Biochemist: The target is a DUF3572 domain-containing protein from an unclassified Bosea: MTERVVVRVVSAGQVDAAERLAITALGWISADIDRIGGFIDRTGIRADRIRQAAGSRDFLLGVLEHVMSDEEWLLMPFCAVSKASPREVCEARDVLASPYRIKHGSAENLVPKILPRRGFS

The starting nanobody, numbered sequentially along its chain, is: QVQLQESGGGLVQAGGSLRLSCAVSGITVSRAHAYWYRQAPGKQRELVAIITSDGATNYADSAKGRFTISRDNTKNTVYLQMDNLKPEDTAVYYCNAGFRRRAYWGQGTQVTVSS

In silico complex, binder last:
């Protein structure tokens, strides 16, 4: 009858940083025809919907998962451009994927985790 | 067909320098992400340096301050300048190019640093 949800406590700053990193990745992907084409092919999103979708945490999670899906074509070049480490990209993905409660102005978000397609192993 | 050909490896004493070259044909190097990897006997291959199509660079911690990746778009060639070499830099060095979601590898060039 009762269900328990394990909620991680993250700061608003951690969520903001993760979302900003994902938005930075989206901008980088969009700046190159081959990168944006691959993103559209993998995700199925329509090009005219991308700006609207960027307000969605689930979409931004998908952006980071896409970047992490190809080490040499996406992850490592993105890290070189953005000066983020692969660990920082992974941590941002984890922040966006987890059910969490924002410490400042608490709002409980029970969005199920989106499993990564393939990790780096 | 895409080909990457490394050169410039060899034997050098500790503290010395080498410049590796990776001549690229079949793709335009300025539209690729170029990498140097290395692999010592019995160890996993590790990334040494990247230069992106955007011109951004990054280095493994073991290479920072000593190695410089660069490219010459007119010669379609990628370089790795290696200074202040140490015996632990001994490895086969591989050039890699990432282009349109494909990765292309060279055959490798041996670098041996004697103490």
């Amino acid at each position: 009858m009762t269900e328990r949800v394990v909620v991680r406590v993250v700061s608003a700053g951690q969520v903001d940083a993760a979302e900003r990193l994902a938005i930075t990745a989206l901008g980088w992907i969009s700046a190159d025809i081959d990168r944006i084409g691959g993103f559209i092919d993998r995700t199925g999103i329509r090009a005219d919907r991308i700006r609207q979708a960027a307000g969605s945490r689930d979409f931004l999670l998908g952006v980071l998962e896409h970047v992490m899906s190809d080490e040499e074509w996406l992850l490592m070049p993105f890290c070189a451009v953005s000066k983020a480490s692969p660990r920082e990209v992974c941590e941002a993905r984890d922040v966006l994927a987890s059910p969490y409660r924002i410490k400042h102005g608490s709002a409980e978000n029970l969005v199920p985790k989106i499993l990564p397609r393939r990790g780096f192993s | 067909q895409v080909q990457l050909q490394e050169s410039g490896g060899g034997l050098v004493q500790a503290g010395g320098s080498l410049r590796l070259s990776c001549a690229v044909s079949g793709i335009t190097v300025s539209r690729a992400h170029a990498y140097w990897y290395r692999q010592a006997p019995g160890k996993q291959r590790e990334l040494v340096a990247i230069i992106t199509s955007d011109g951004a660079t990054n280095y493994a911690d073991s290479a920072k301050g000593r190695f410089t990746i660069s490219r010459d778009n007119t010669k379609n060639t990628v370089y790795l300048q290696m200074d202040n070499l140490k015996p632990e830099d001994t490895a086969v060095y591989y050039c890699n190019a990432g282009f349109r979601r494909r990765a292309y590898w060279g055959q490798g060039t041996q670098v041996t640093v004697s103490s």

Structural biologist: All structures here are predicted, and each change in binding reflects how a model rates the interface, not a measurement.

Biochemist: What does A56D do in the binder's CDR2?

Structural biologist: It is computed to be unfavorable. The alanine rests against target A80 and V81, and with aspartate the model finds no reliable pose. A charge probably suits that small hydrophobic patch poorly.

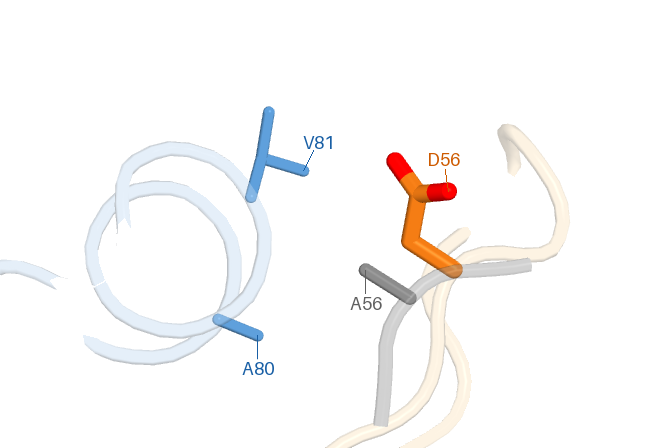
A56D beside target A80 and V81, with the old side chain gray, the new one orange and target residues blue. Each close-up shows one of several predicted models, with close polar atoms joined by dashes; the text goes by what most predictions agree on, which may be fewer bonds.

Biochemist: How about Y35R+R100K, in CDR1 and CDR3?

Structural biologist: The modelled interface deteriorates, and the pose becomes uncertain. In the parent, binder Y35 lies against target E72 and hydrogen-bonds to its backbone, while R100 forms a salt bridge with target D34. Lysine keeps the charge and arginine loses the ring, but either swap could be responsible.

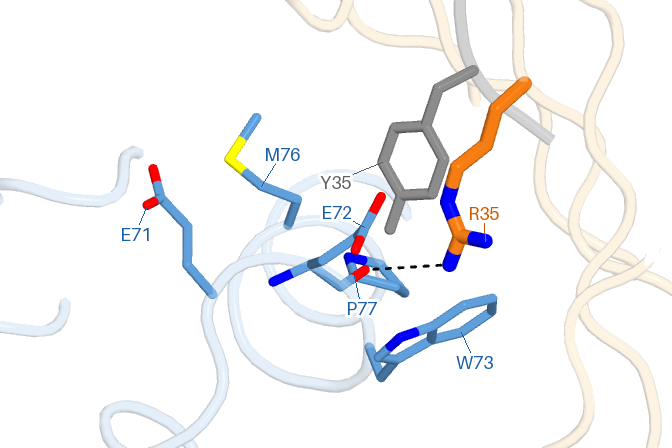
Y35R with target E72, W73 and M76.

Biochemist: And N96G, at the base of CDR3?

Structural biologist: That is a predicted loss, with no dependable pose. The asparagine only grazes target E72, so its contacts explain little. Glycine may loosen the loop.

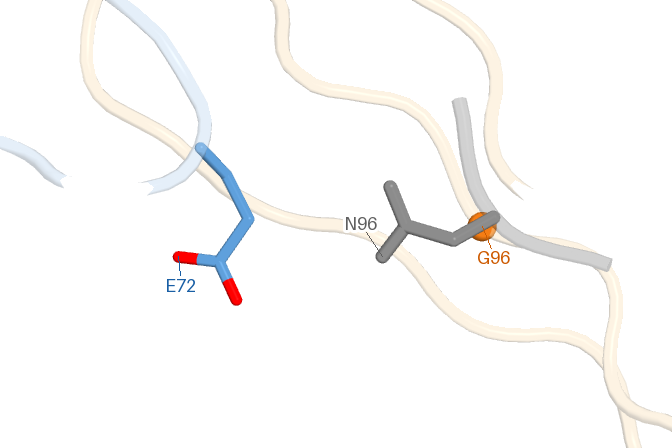
N96G near target E72.

Biochemist: What happens with H33Y+A56T+F99W+R101P?

Structural biologist: This mutant is less likely to bind, by the model, which cannot place it reliably. In the parent, H33 in CDR1 sits on target W73 and P77, and A56 on A80 and V81. In CDR3, R101 leans on W73 and F99 brushes it. Larger side chains could crowd this surface, or proline could distort the loop.

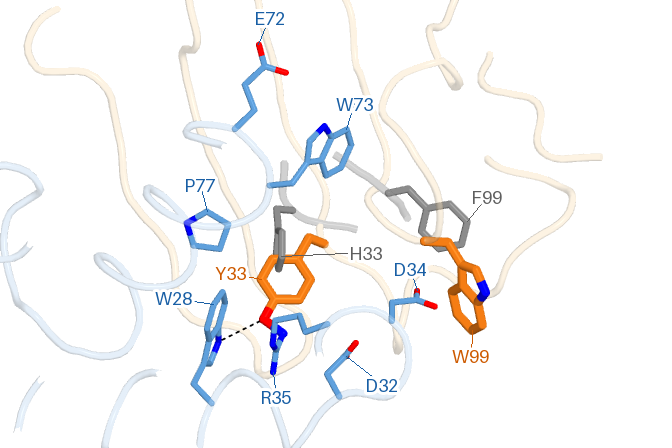
H33Y and F99W with target D34, W73 and P77.

Biochemist: What about H33Y+Y35H, exchanging the two CDR1 rings?

Structural biologist: It is predicted to bind more weakly, and no clear pose emerges. The rings may not be interchangeable: tyrosine needs more room over target W73 and P77, and histidine may fall short of the E72 backbone.

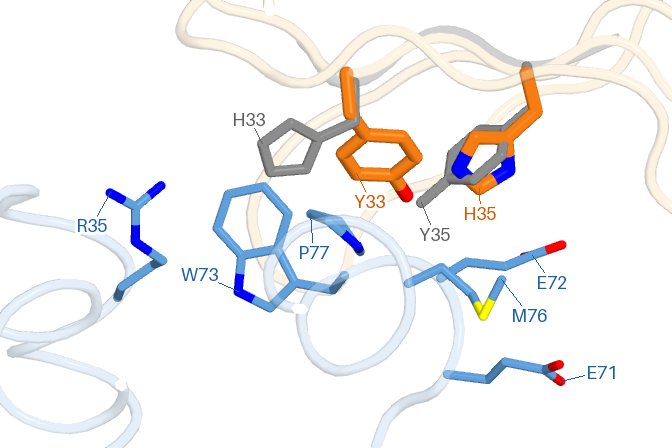
H33Y+Y35H laid onto the parent's pose, with target E72, W73 and P77.

Biochemist: And Y35H+I50S?

Structural biologist: The pair is computed to be unfavorable, leaving the docking unresolved. Besides replacing the tyrosine at target E72, it removes the CDR2 isoleucine covering target M76 and P77. Small, polar serine is plausibly a poor partner for those nonpolar residues.

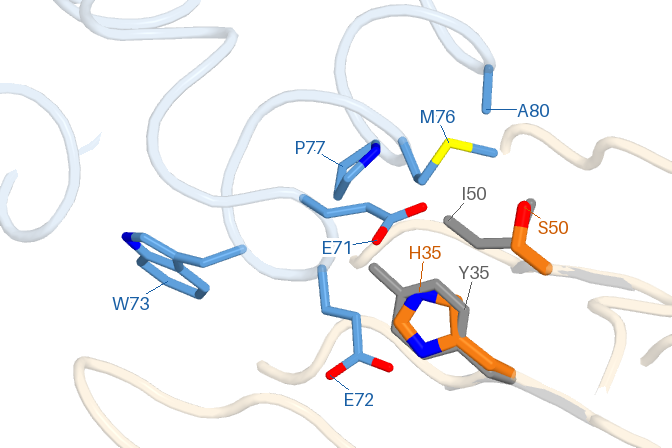
Y35H+I50S laid onto the parent's pose, with target E72, M76 and P77.

Biochemist: What does G98L do in CDR3?

Structural biologist: The modelled interface improves. Glycine hardly reaches target W73, whereas leucine packs against both W73 and E72, probably filling vacant space. This mutant becomes the parent.

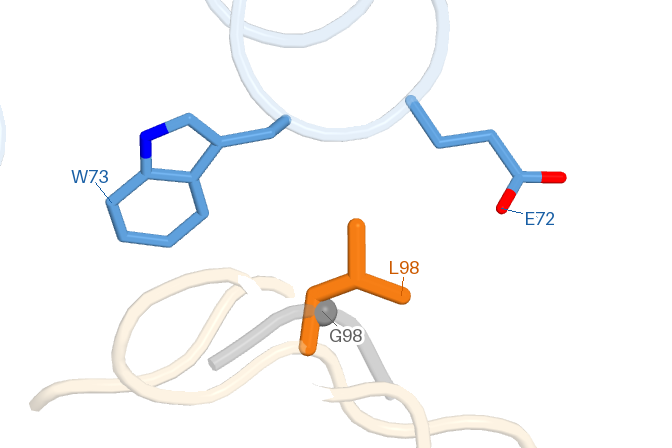
G98L with target E72 and W73.

Biochemist: How does S53I+D54E fare in CDR2?

Structural biologist: It gives a large predicted gain. Serine only skims target R35, while isoleucine settles against target W73. In this parent, D54 simply touches target V81; the longer glutamate keeps that contact, hydrogen-bonds to target W28 and forms a salt bridge with R35. Either swap could contribute, and both carry forward.

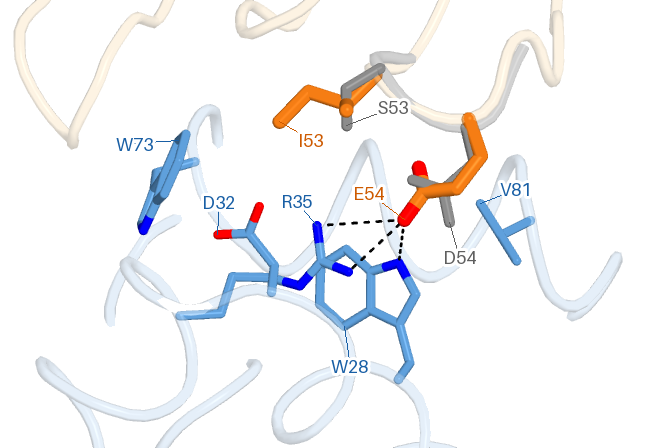
S53I+D54E with target W28, R35, W73 and V81.

Biochemist: What about H33Y+A56S+L98P+R101P?

Structural biologist: It is far less likely to bind, by the model, and has no trustworthy pose. Binder H33, L98 and R101 all lie against target W73 in the parent, and A56 meets A80 and V81. Two prolines might reshape CDR3, though the other swaps could matter too.

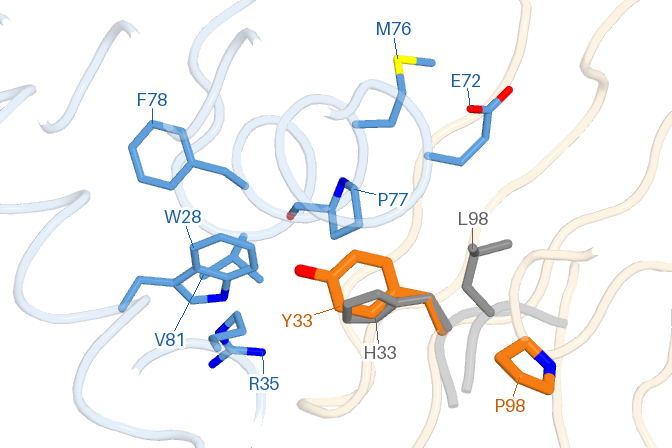
H33Y and L98P laid onto the parent's pose, with target R35, E72 and P77.

Biochemist: And E54V alone?

Structural biologist: The predicted loss is large, and the model no longer settles on a pose. Valine can supply neither the hydrogen bond to target W28 nor the salt bridge to target R35, which suggests those polar links matter.

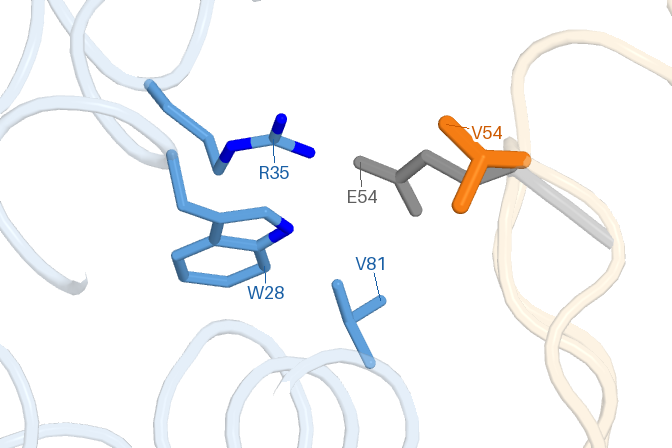
E54V laid onto the parent's pose, with target W28, R35 and V81.

Biochemist: What comes of R31K+R101W?

Structural biologist: The modelled interface deteriorates sharply. R31 in CDR1 forms a salt bridge with target D34, but lysine holds no lasting contact. Tryptophan at 101 keeps target W73 and adds D70 and L74, yet in CDR2, T52 comes off target V81 and N58 off A80. Local packing may come at a cost elsewhere.

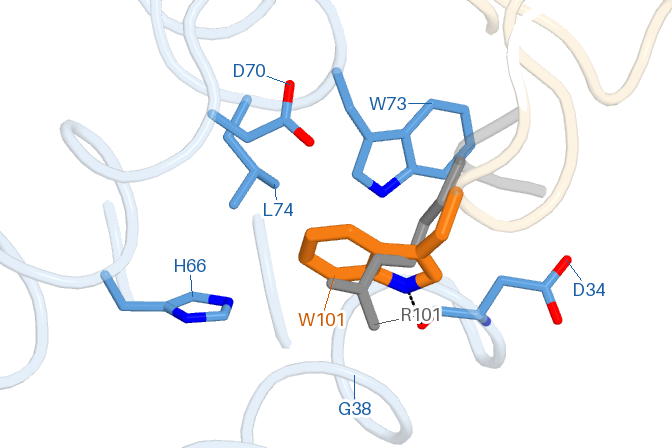
R101W with target D70, W73 and L74.

Biochemist: How about E54L?

Structural biologist: It is predicted to bind much more weakly, with no reliable pose. Leucine is closer to glutamate in size than valine is, but equally unable to bond with target W28 and R35. The missing carboxylate is the likely problem for both.

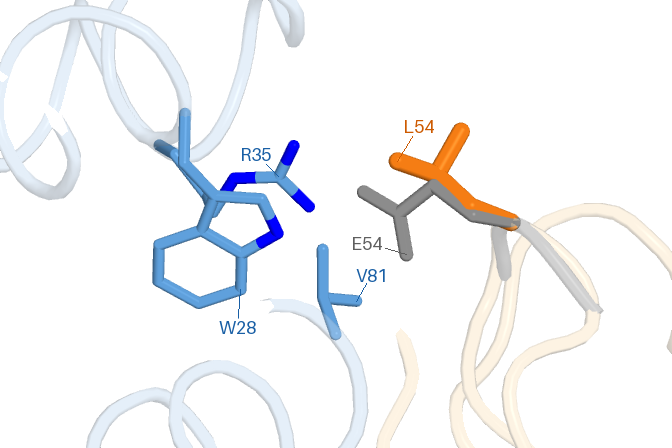
E54L laid onto the parent's pose, with target W28, R35 and V81.

Biochemist: And L98F+R100Q, both in CDR3?

Structural biologist: That is computed to be strongly unfavorable. Phenylalanine still meets target E72 and W73, and glutamine still touches target D34, but the salt bridge is gone. Binder Y35 also loses its contact with target M76. The lost charge is a plausible cause, though the bulkier ring may share the blame.

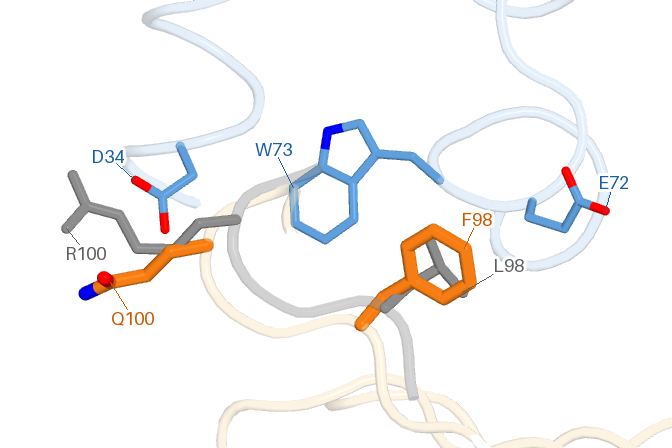
L98F+R100Q with target D34, E72 and W73.

Biochemist: What does H33Y+Y35F+L98M+R101K do?

Structural biologist: It is a predicted loss. Y33 stays on target W73 and P77 and adds a hydrogen bond to target R35, while M98 and K101 retain their predecessors' contacts. But binder F35, lacking the hydroxyl, loses the bond to the target's E72 backbone, along with its M76 contact. Binder R31's salt bridge to target D34 also disappears. Those losses may outweigh the new bond.

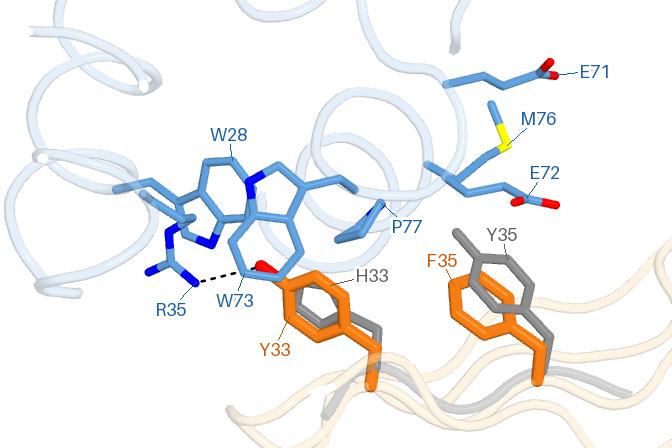
H33Y and Y35F with target R35, E72, W73 and M76.

Biochemist: What about I50T+L98S+R100L+R101H?

Structural biologist: Binding is predicted to weaken. Serine adds a hydrogen bond to the backbone of target W73, and histidine bonds to target D70 and touches L74. However, threonine gives up target M76 and P77, leucine cannot form the salt bridge with target D34, and binder E54 leaves target V81. The added bonds apparently fail to compensate.

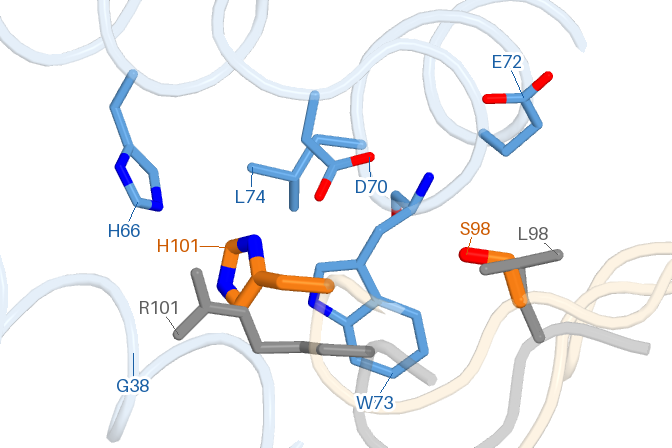
L98S and R101H with target D70, E72, W73 and L74.

Biochemist: How does A34L+L98A+R102K+A103Q fare?

Structural biologist: This one is predicted to bind more tightly and becomes the parent. Alanine at 98 keeps leucine's contacts with target E72 and W73. Glutamine at 103 rests against E72 and hydrogen-bonds to it, where alanine had no regular contact. Binder F99 now packs on target D34 and W73, and R101 bonds to target S69, so CDR3 may be seated better. Binder positions 34 and 102 make no consistent contact before or after, and no single swap can take the credit.

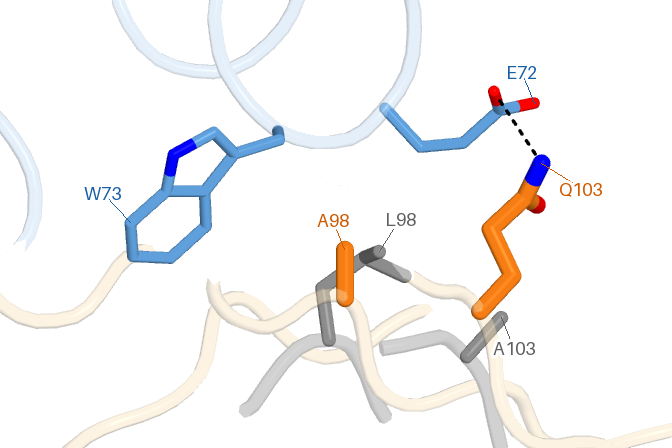
L98A and A103Q with target E72 and W73.

Biochemist: And R31K+Y35I+I53P+A98G?

Structural biologist: The mutant is much less likely to bind, by the model. Lysine again loses the salt bridge to target D34. Isoleucine at 35 gives up the backbone bond and M76 contact, only grazing target E72. Proline leaves target W73, glycine scarcely reaches it, and binder F99 comes off both D34 and W73. Relieving the closeness of binder R101 to the similarly charged target R42 is apparently not enough.

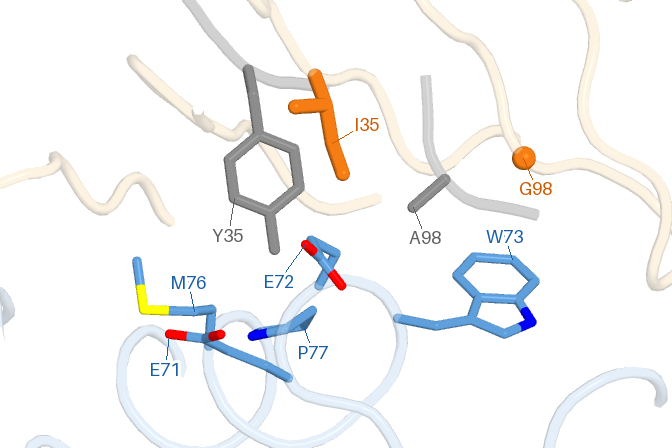
Y35I and A98G with target E72, W73 and M76.

Biochemist: Which design comes out best overall?

Structural biologist: The one carrying A34L+S53I+D54E+G98A+R102K+A103Q relative to the start. Its interface is confidently modelled, and it is predicted to bind far more tightly.

Its sequence is: QVQLQESGGGLVQAGGSLRLSCAVSGITVSRAHLYWYRQAPGKQRELVAIITIEGATNYADSAKGRFTISRDNTKNTVYLQMDNLKPEDTAVYYCNAAFRRKQYWGQGTQVTVSS

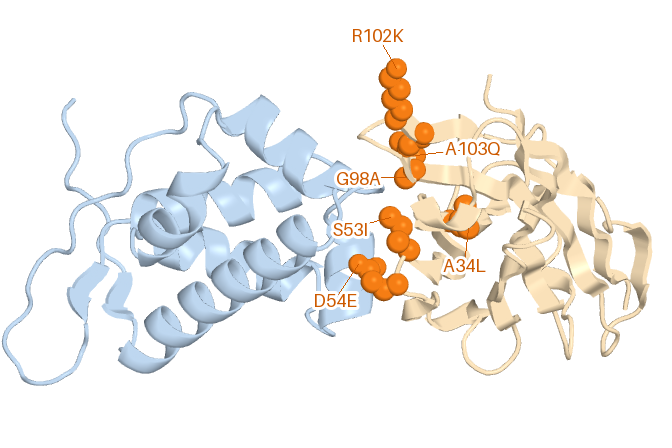
The final complex, with the target pale blue, the binder pale orange and side chains that differ from the start as orange spheres.

Biochemist: So what does this target want from a binder?

Structural biologist: The predictions favor a nonpolar center with well-placed polar partners around it. Binder H33, I53, A98 and F99 gather around target W73, while I50, T52, A56 and N58 cover the stretch from target M76 to V81. Position 98 seems to want a modest side chain, leucine or alanine, and 56 a small, uncharged one.

Glutamate at binder 54 has the clearest support, reaching target W28 and R35. The best design also has arginines at 31 and 100 for target D34, and at 101 for target S69 and D70. Binder Y35, framework Y37 and Q103 hydrogen-bond to target E72.

The predictions argue against valine or leucine at 54, aspartate at 56 and glycine at 96. Every mutant that replaces binder R31, H33, Y35, I50, R100 or R101, or introduces proline, also fares worse, though those swaps always come with others, so each warning is less certain.